Sequence changes in a nanobody against a TssQ family lipoprotein

The target is a TssQ family T6SS-associated lipoprotein from Achromobacter insolitus, possibly a single domain of it.

Target sequence: SEVPKYSAGRYGEVIRGVATSDALATSSKAVRIEAYKLQAFSYCVSKYPQLCEDSFARILALDPTFELAPNEAGHPVWGPVFQRARAQATK

Starting nanobody, numbered sequentially rather than by an antibody scheme: DVQLVESGGGVVQPGGSLRLSCVASGYISSIYLMGWYRQAPGKEREKVAHIYPPNFTDYADSAKGRFTISRDESKNTVYLQMNSLRPEDTAAYYCRARGGFRSRGYWGQGTLVTVSS

In silico complex, binder last:
């Protein structure tokens, strides 16, 4: 079926790969967190901010101390979304 | 836990159509991926279709162009519309649900589809 063509093929492939991969679902916590971060980025730049925020929330449920790298944290699209997810996780 | 109950199977002639439904209940907030699989006698269970947020879909080659997965979130139901059915589509069809993060996967009991003249 249709990959999200509006978000460039790379982002849609990340979203599909993370969503449907059985191998990823049984991978280590560290591997899953990295994948879910890329999924969050992909949802955010594809203009799905609630799904982006949900993806970050899932990461924080796995690792409440998770932080974006310094070169990621300032991004104008996903940076604020991550801050919102972190604020919700500390409530 | 999550319970999945399929319905809509039956006997249909080649070229016919069926619509399968799968109603989810229980702890459904944990579900991210839903889909349909099928198993013909003597064969391994195989993917037919997946649906994942926001409503993106993924199909096995054998289903493309003929089958459509969709869902109605207000009813916690996923559907498989099967058109142009062929004898090789004869199988037990199973609903599957899984979380996006290392959560338990769930299977329905299956619904039989028989395509024969």

Every structure and every effect on binding described here comes from computer prediction, not from measurement.

1. The first step, Y52→L in the binder's CDR2, is predicted to bind far worse. Y52 lies against target I15, R16, A19 and T20, all on one helix, and with leucine the complex has no reliable placement. A broad aromatic ring probably covers this surface in a way a smaller, branched side chain cannot. The starting design remains the running best.

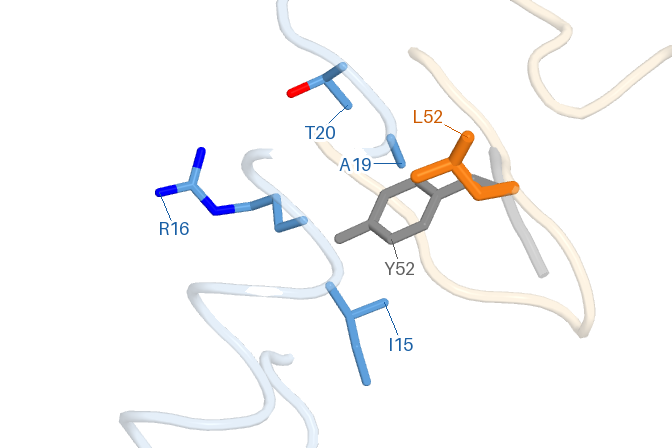
Y52→L, overlaid on the earlier pose beside target I15, R16, A19 and T20, with the old side chain gray, the new one orange and target residues blue. Dashes in these pictures mark polar contacts in a single prediction; only those that persist from model to model count as bonds in the text.

2. P53→V, next along CDR2, is strongly disfavored by the calculation. P53 touches target L51, and its backbone hydrogen-bonds to target Y43. The valine variant cannot be positioned with confidence. Valine is also small and nonpolar, so what goes missing may be proline's restraint on the loop. Proline stays.

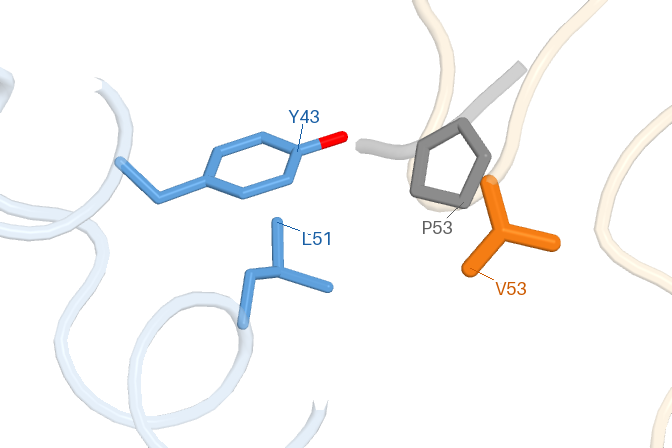
P53→V, overlaid on the earlier pose, with target Y43 and L51.

3. Combining P53→M with R102→T in CDR3 is expected to hurt. The binder shifts, and M53 rests against target I15, Y43 and Y48 without the old backbone hydrogen bond. T102 removes a positive charge near target R32 but only grazes target A25 and Y36. Binder Y32 also trades its hydrogen bonds to target Q39 and Y43 for one to target D54. Losing proline is a plausible cause, given step 2, though the pair cannot be separated. Neither is kept.

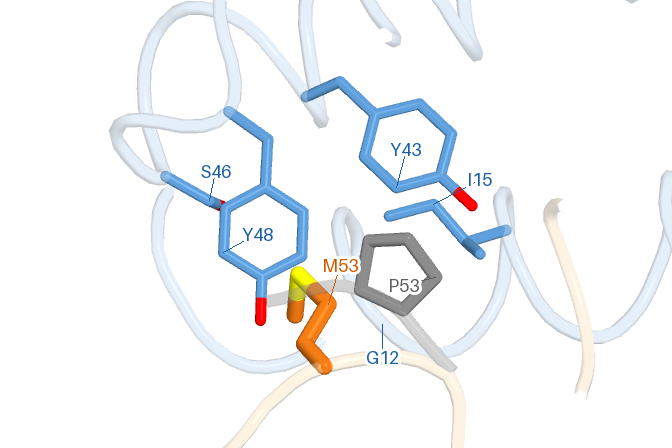
P53→M, with the old binder overlaid on the new pose, near target I15, Y43 and Y48.

4. F101→A in CDR3 is predicted to bind better. F101 sits against target Y36 and R58, whereas alanine makes no consistent contact, and binder Y32 loses its hydrogen bonds to target Q39 and Y43. These lost contacts do not explain a gain, although a smaller residue might let the loop settle more easily. This variant becomes the running best.

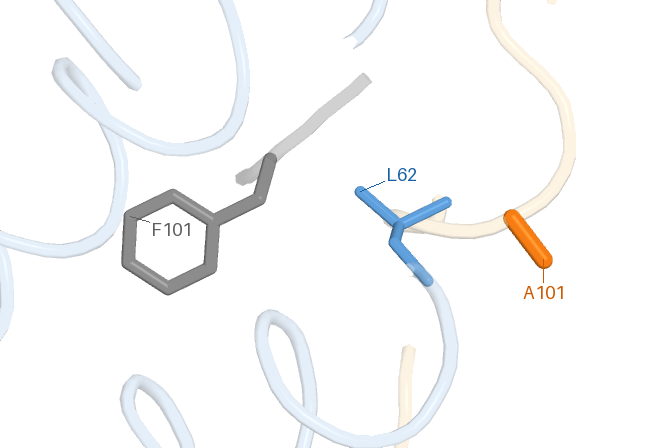
F101→A, with the old binder overlaid on the new pose, near target L62.

5. L33→F in CDR1 together with Y52→L gives a large predicted loss. L33 touches target A19 and T20, part of the patch Y52 covers, and the double mutant has no dependable binding position. Y52→L does similar damage alone, so all we learn about F33 is that it does not rescue it. Both are dropped.

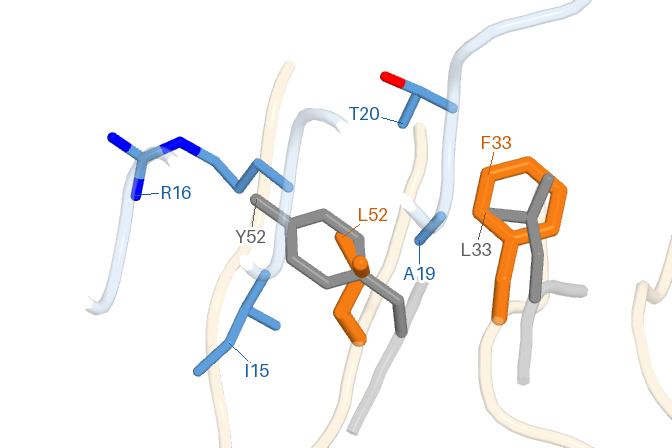
L33→F and Y52→L with target I15, R16, A19 and T20.

6. With S30→D in CDR1 and P54→L in CDR2, the design ranks far lower. The S30 backbone hydrogen-bonds to target R58, while P54 nestles against target Y48 and L51. No trustworthy arrangement emerges for the variant. Replacing proline could loosen CDR2, but the new charge could also be responsible. The running best is unchanged.

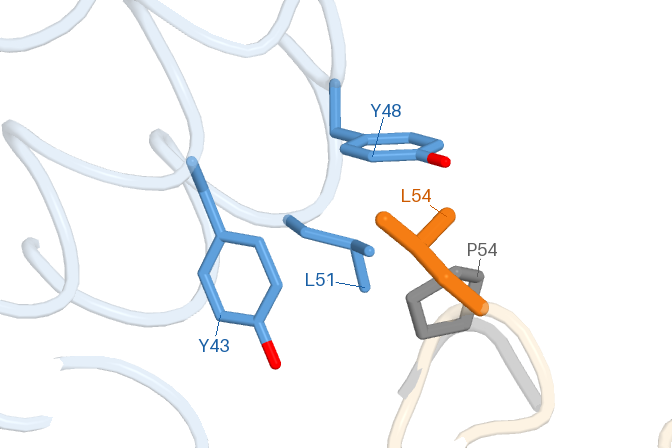
P54→L, overlaid on the earlier pose, with target Y43, Y48 and L51.

7. The calculation disfavors the CDR1 pair S29→E and Y32→R. Position 29 makes no lasting contact with either side chain. Binder Y32 touches target A19, Y36 and R58 and hydrogen-bonds to that Y36. Arginine instead forms a salt bridge with target D54, but lies against the like-charged target R58. Repulsion and the lost ring contacts probably outweigh the bridge, and the pair is discarded.

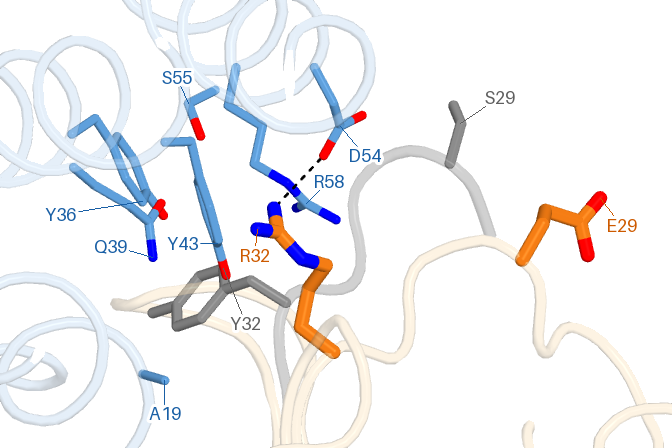
S29→E and Y32→R, with target residues including A19, Y36, D54 and R58.

8. Y32→F plus R98→K in CDR3 is predicted to bind worse. The binder moves, and F32, lacking tyrosine's hydroxyl, holds no stable contact. K98 keeps arginine's salt bridge to target D22 and hydrogen bond to the target A19 backbone, adds one to the target S21 backbone, and loses contact with target A25. Position 32 gives up more, but either substitution could contribute. Neither carries forward.

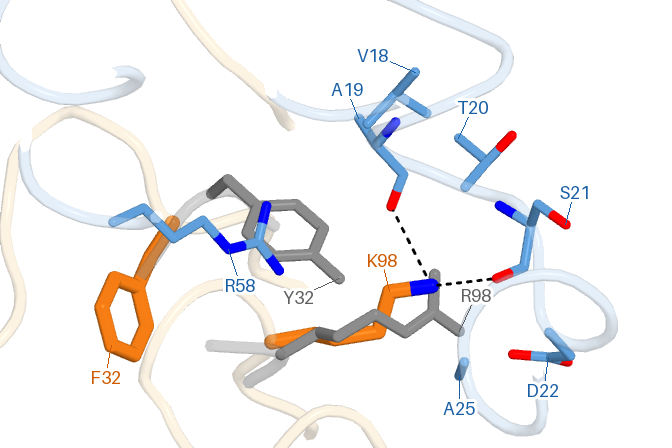
Y32→F and R98→K, with target residues including A19, S21, D22, A25 and R58.

9. N55→D in CDR2 with R102→E in CDR3 is a predicted gain. Neither position engages the target consistently, before or after. As the pose shifts, binder R98 and S103 gain hydrogen bonds to the backbones of target S21 and A25, respectively. Meanwhile R98 loses its bridge to target D22, Y52 leaves target T20, and F56 leaves target I15. A more negative binder may suit the target's arginines, but the contacts give no clear explanation. Both mutations join the running best.

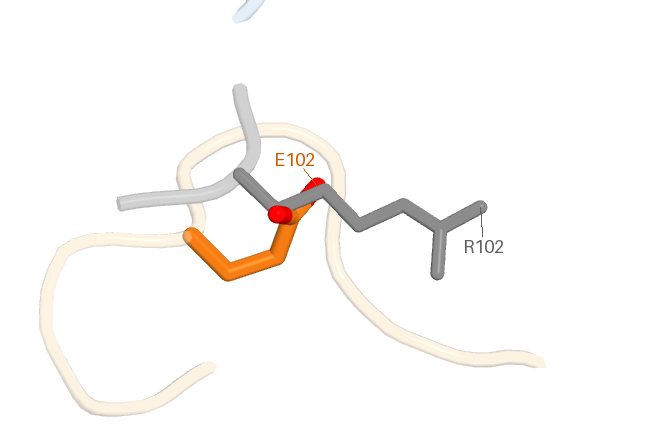
R102→E, with no target residue close enough to be drawn.

10. Y32→R, now on its own, ranks lower. Tyrosine's contact with target A19 and hydrogen bond to target Y36 again give way to a salt bridge with target D54 and a positive charge beside target R58. The binder shifts, and its CDR2 picks up contacts while S30 and L33 lose some. This isolates arginine as a predicted liability here and suggests it also matters in step 7. Y32 is retained.

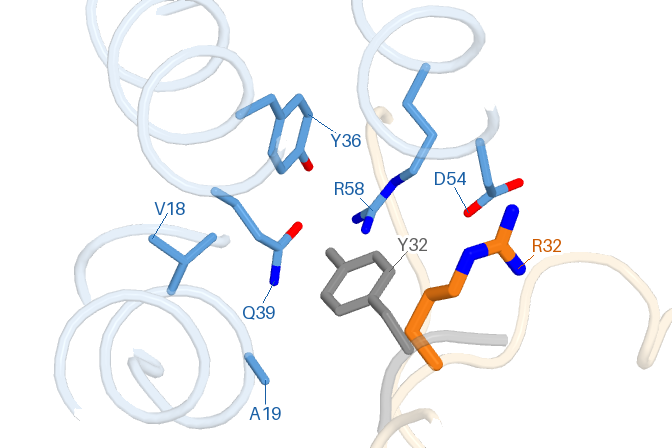
Y32→R, with target residues including A19, Y36, D54 and R58.

11. Pairing Y52→L with A101→F is expected to hurt badly. In a shifted pose, L52 still reaches target I15, R16 and A19, as tyrosine does. F101 returns to target Y36 and R58 in place of alanine's contact with target L62, and binder Y32 loses target A19 and its hydrogen bond to target Y36. Steps 1 and 4 argue against each of these side chains separately, and touching the same residues need not mean fitting equally well. Both are set aside.

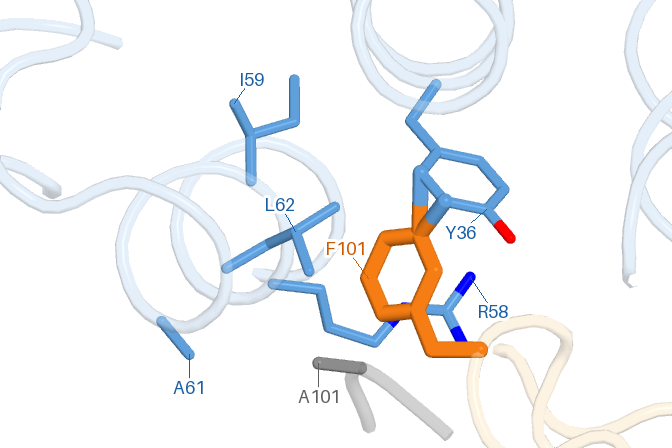
A101→F, with target residues including Y36, R58 and L62.

12. D58→E in CDR2 and R98→F together rank far lower. Binder D58 forms a salt bridge with target R16, and R98 hydrogen-bonds to the backbones of target A19 and S21. The variant's placement is too uncertain to read contacts from. Glutamate preserves the charge at a longer reach, whereas phenylalanine's side chain cannot donate hydrogen bonds, making position 98 the likelier, though unproven, cause. Neither is adopted.

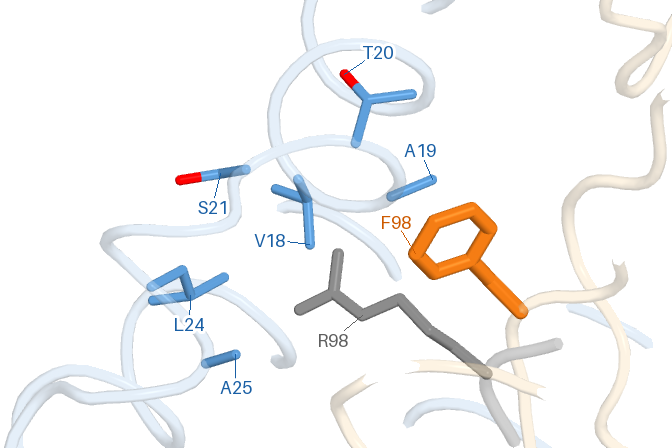
R98→F, with target residues including A19, T20, S21 and A25.

13. Shortening the side chain with L33→V is a predicted loss. Leucine spans target A19 and T20, but valine reaches only A19. Binder S30 and Y32 also lose their hydrogen bonds, although binder Y37 gains one to target D22 and Y52 regains target T20. Leucine's extra length probably helps seat CDR1 against this helix, and it stays.

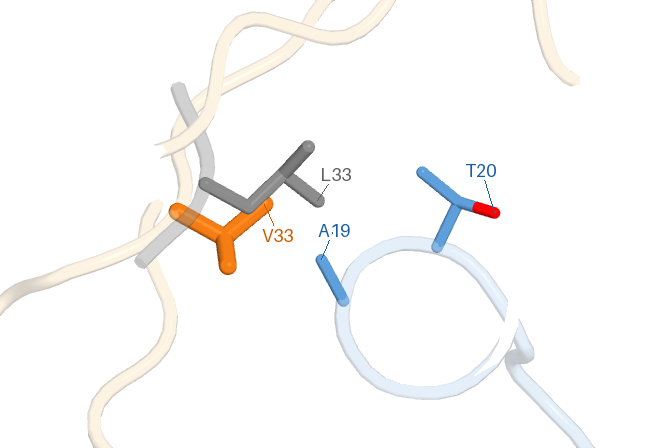
L33→V with target A19 and T20.

14. The CDR3 pair G100→D and S103→R is favored by the calculation. Glycine's backbone hydrogen bond to target R58 becomes an aspartate salt bridge. R103 keeps serine's contact and hydrogen bond with target A25 and extends against target R32, despite their like charges. Binder Y52 adds target T20 and F56 adds target I15 and Y48, while S30 and Y32 each lose a hydrogen bond. The salt bridge is an appealing explanation, but neither mutation is tested alone. This is the new running best.

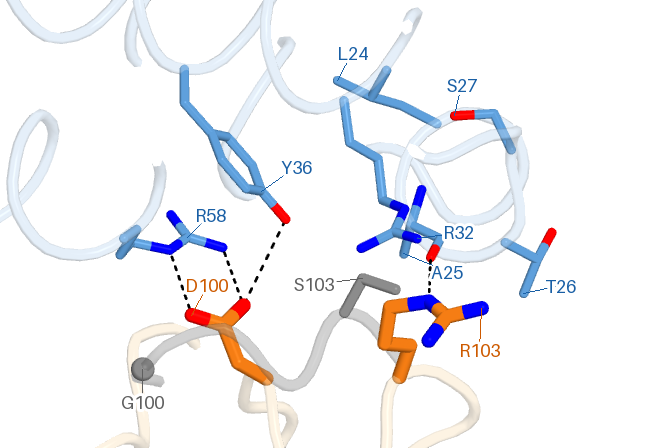
G100→D and S103→R, with target residues including A25, R32 and R58.

15. Y52→S with R98→S is predicted to bind much worse. Y52 covers its helical patch, while R98 hydrogen-bonds to the backbones of target A19, T20 and S21, pairs with target D22 and touches target A25. With two serines, no convincing complex forms. Serine presumably lacks the surface for the first job and the reach and charge for the second. Both original residues remain.

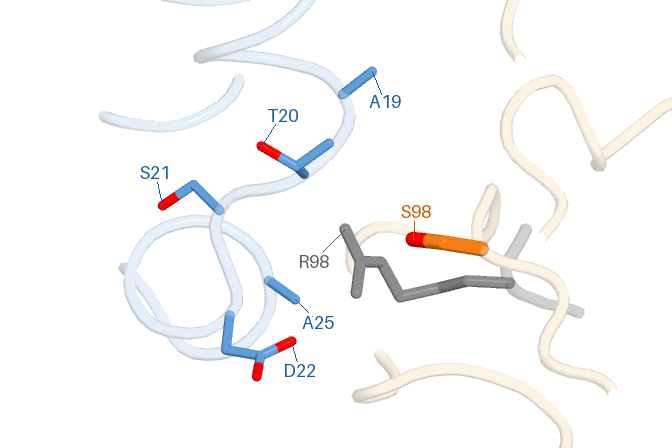
R98→S with target A19, T20, S21, D22 and A25.

16. For R96→G and R103→H, both in CDR3, the calculation gives a large loss. Glycine forfeits R96's salt bridge to target D22. H103 moves away from target R32, hydrogen-bonds to the backbones of target V18 and S21, and contacts target A19, L24 and A25. Binder E102 gains a bridge to target R32, but Y52 loses target A19 and T20, and F56 loses target I15. The new contacts apparently cannot make up for the missing bridge and poorer CDR2 packing. The pair is not kept.

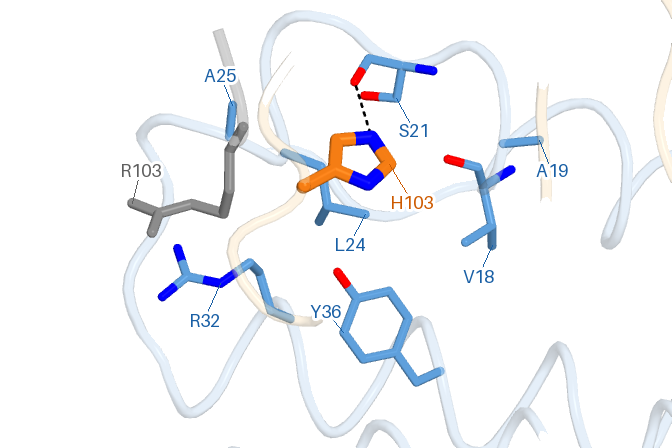
R103→H, with target residues including V18, A19, S21, A25 and R32.

The best design overall comes from step 14 and carries N55→D, G100→D, F101→A, R102→E and S103→R. It is predicted to bind far better than the start, with a confidently modelled interface.

Final sequence: DVQLVESGGGVVQPGGSLRLSCVASGYISSIYLMGWYRQAPGKEREKVAHIYPPDFTDYADSAKGRFTISRDESKNTVYLQMNSLRPEDTAAYYCRARGDAERRGYWGQGTLVTVSS

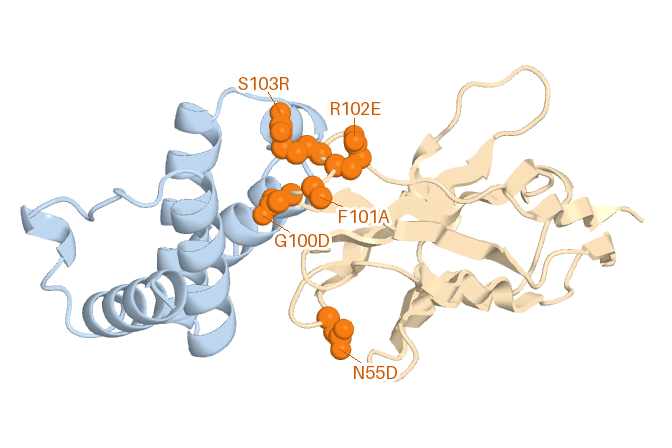
The final complex, with the target pale blue, the binder pale orange and side chains that differ from the start as orange spheres.

For this target, the predictions favor nonpolar coverage of the helix bearing I15, R16, A19 and T20, supplied by the binder's aromatic Y52 and its L33. They favor keeping P53 against target Y43 and L51, and Y32 against target A19 and R58. Binder P54 and F56 add packing around target Y48, though neither is tested in isolation.

Around that core, the preferred design matches charges: binder R96 and R98 meet target D22, with R98 also bonding to the nearby backbone, while binder D58 meets target R16 and binder D100 meets target R58. Alanine is preferred to phenylalanine at binder position 101. D55, E102, D100 and R103 are supported only as members of pairs, and the case for R96, R98 and D58 also rests on double mutations.

The clearest things to avoid in the binder, according to the predictions, are smaller side chains at 52 or 33, replacing the proline at 53, and arginine at 32, where it faces target R58.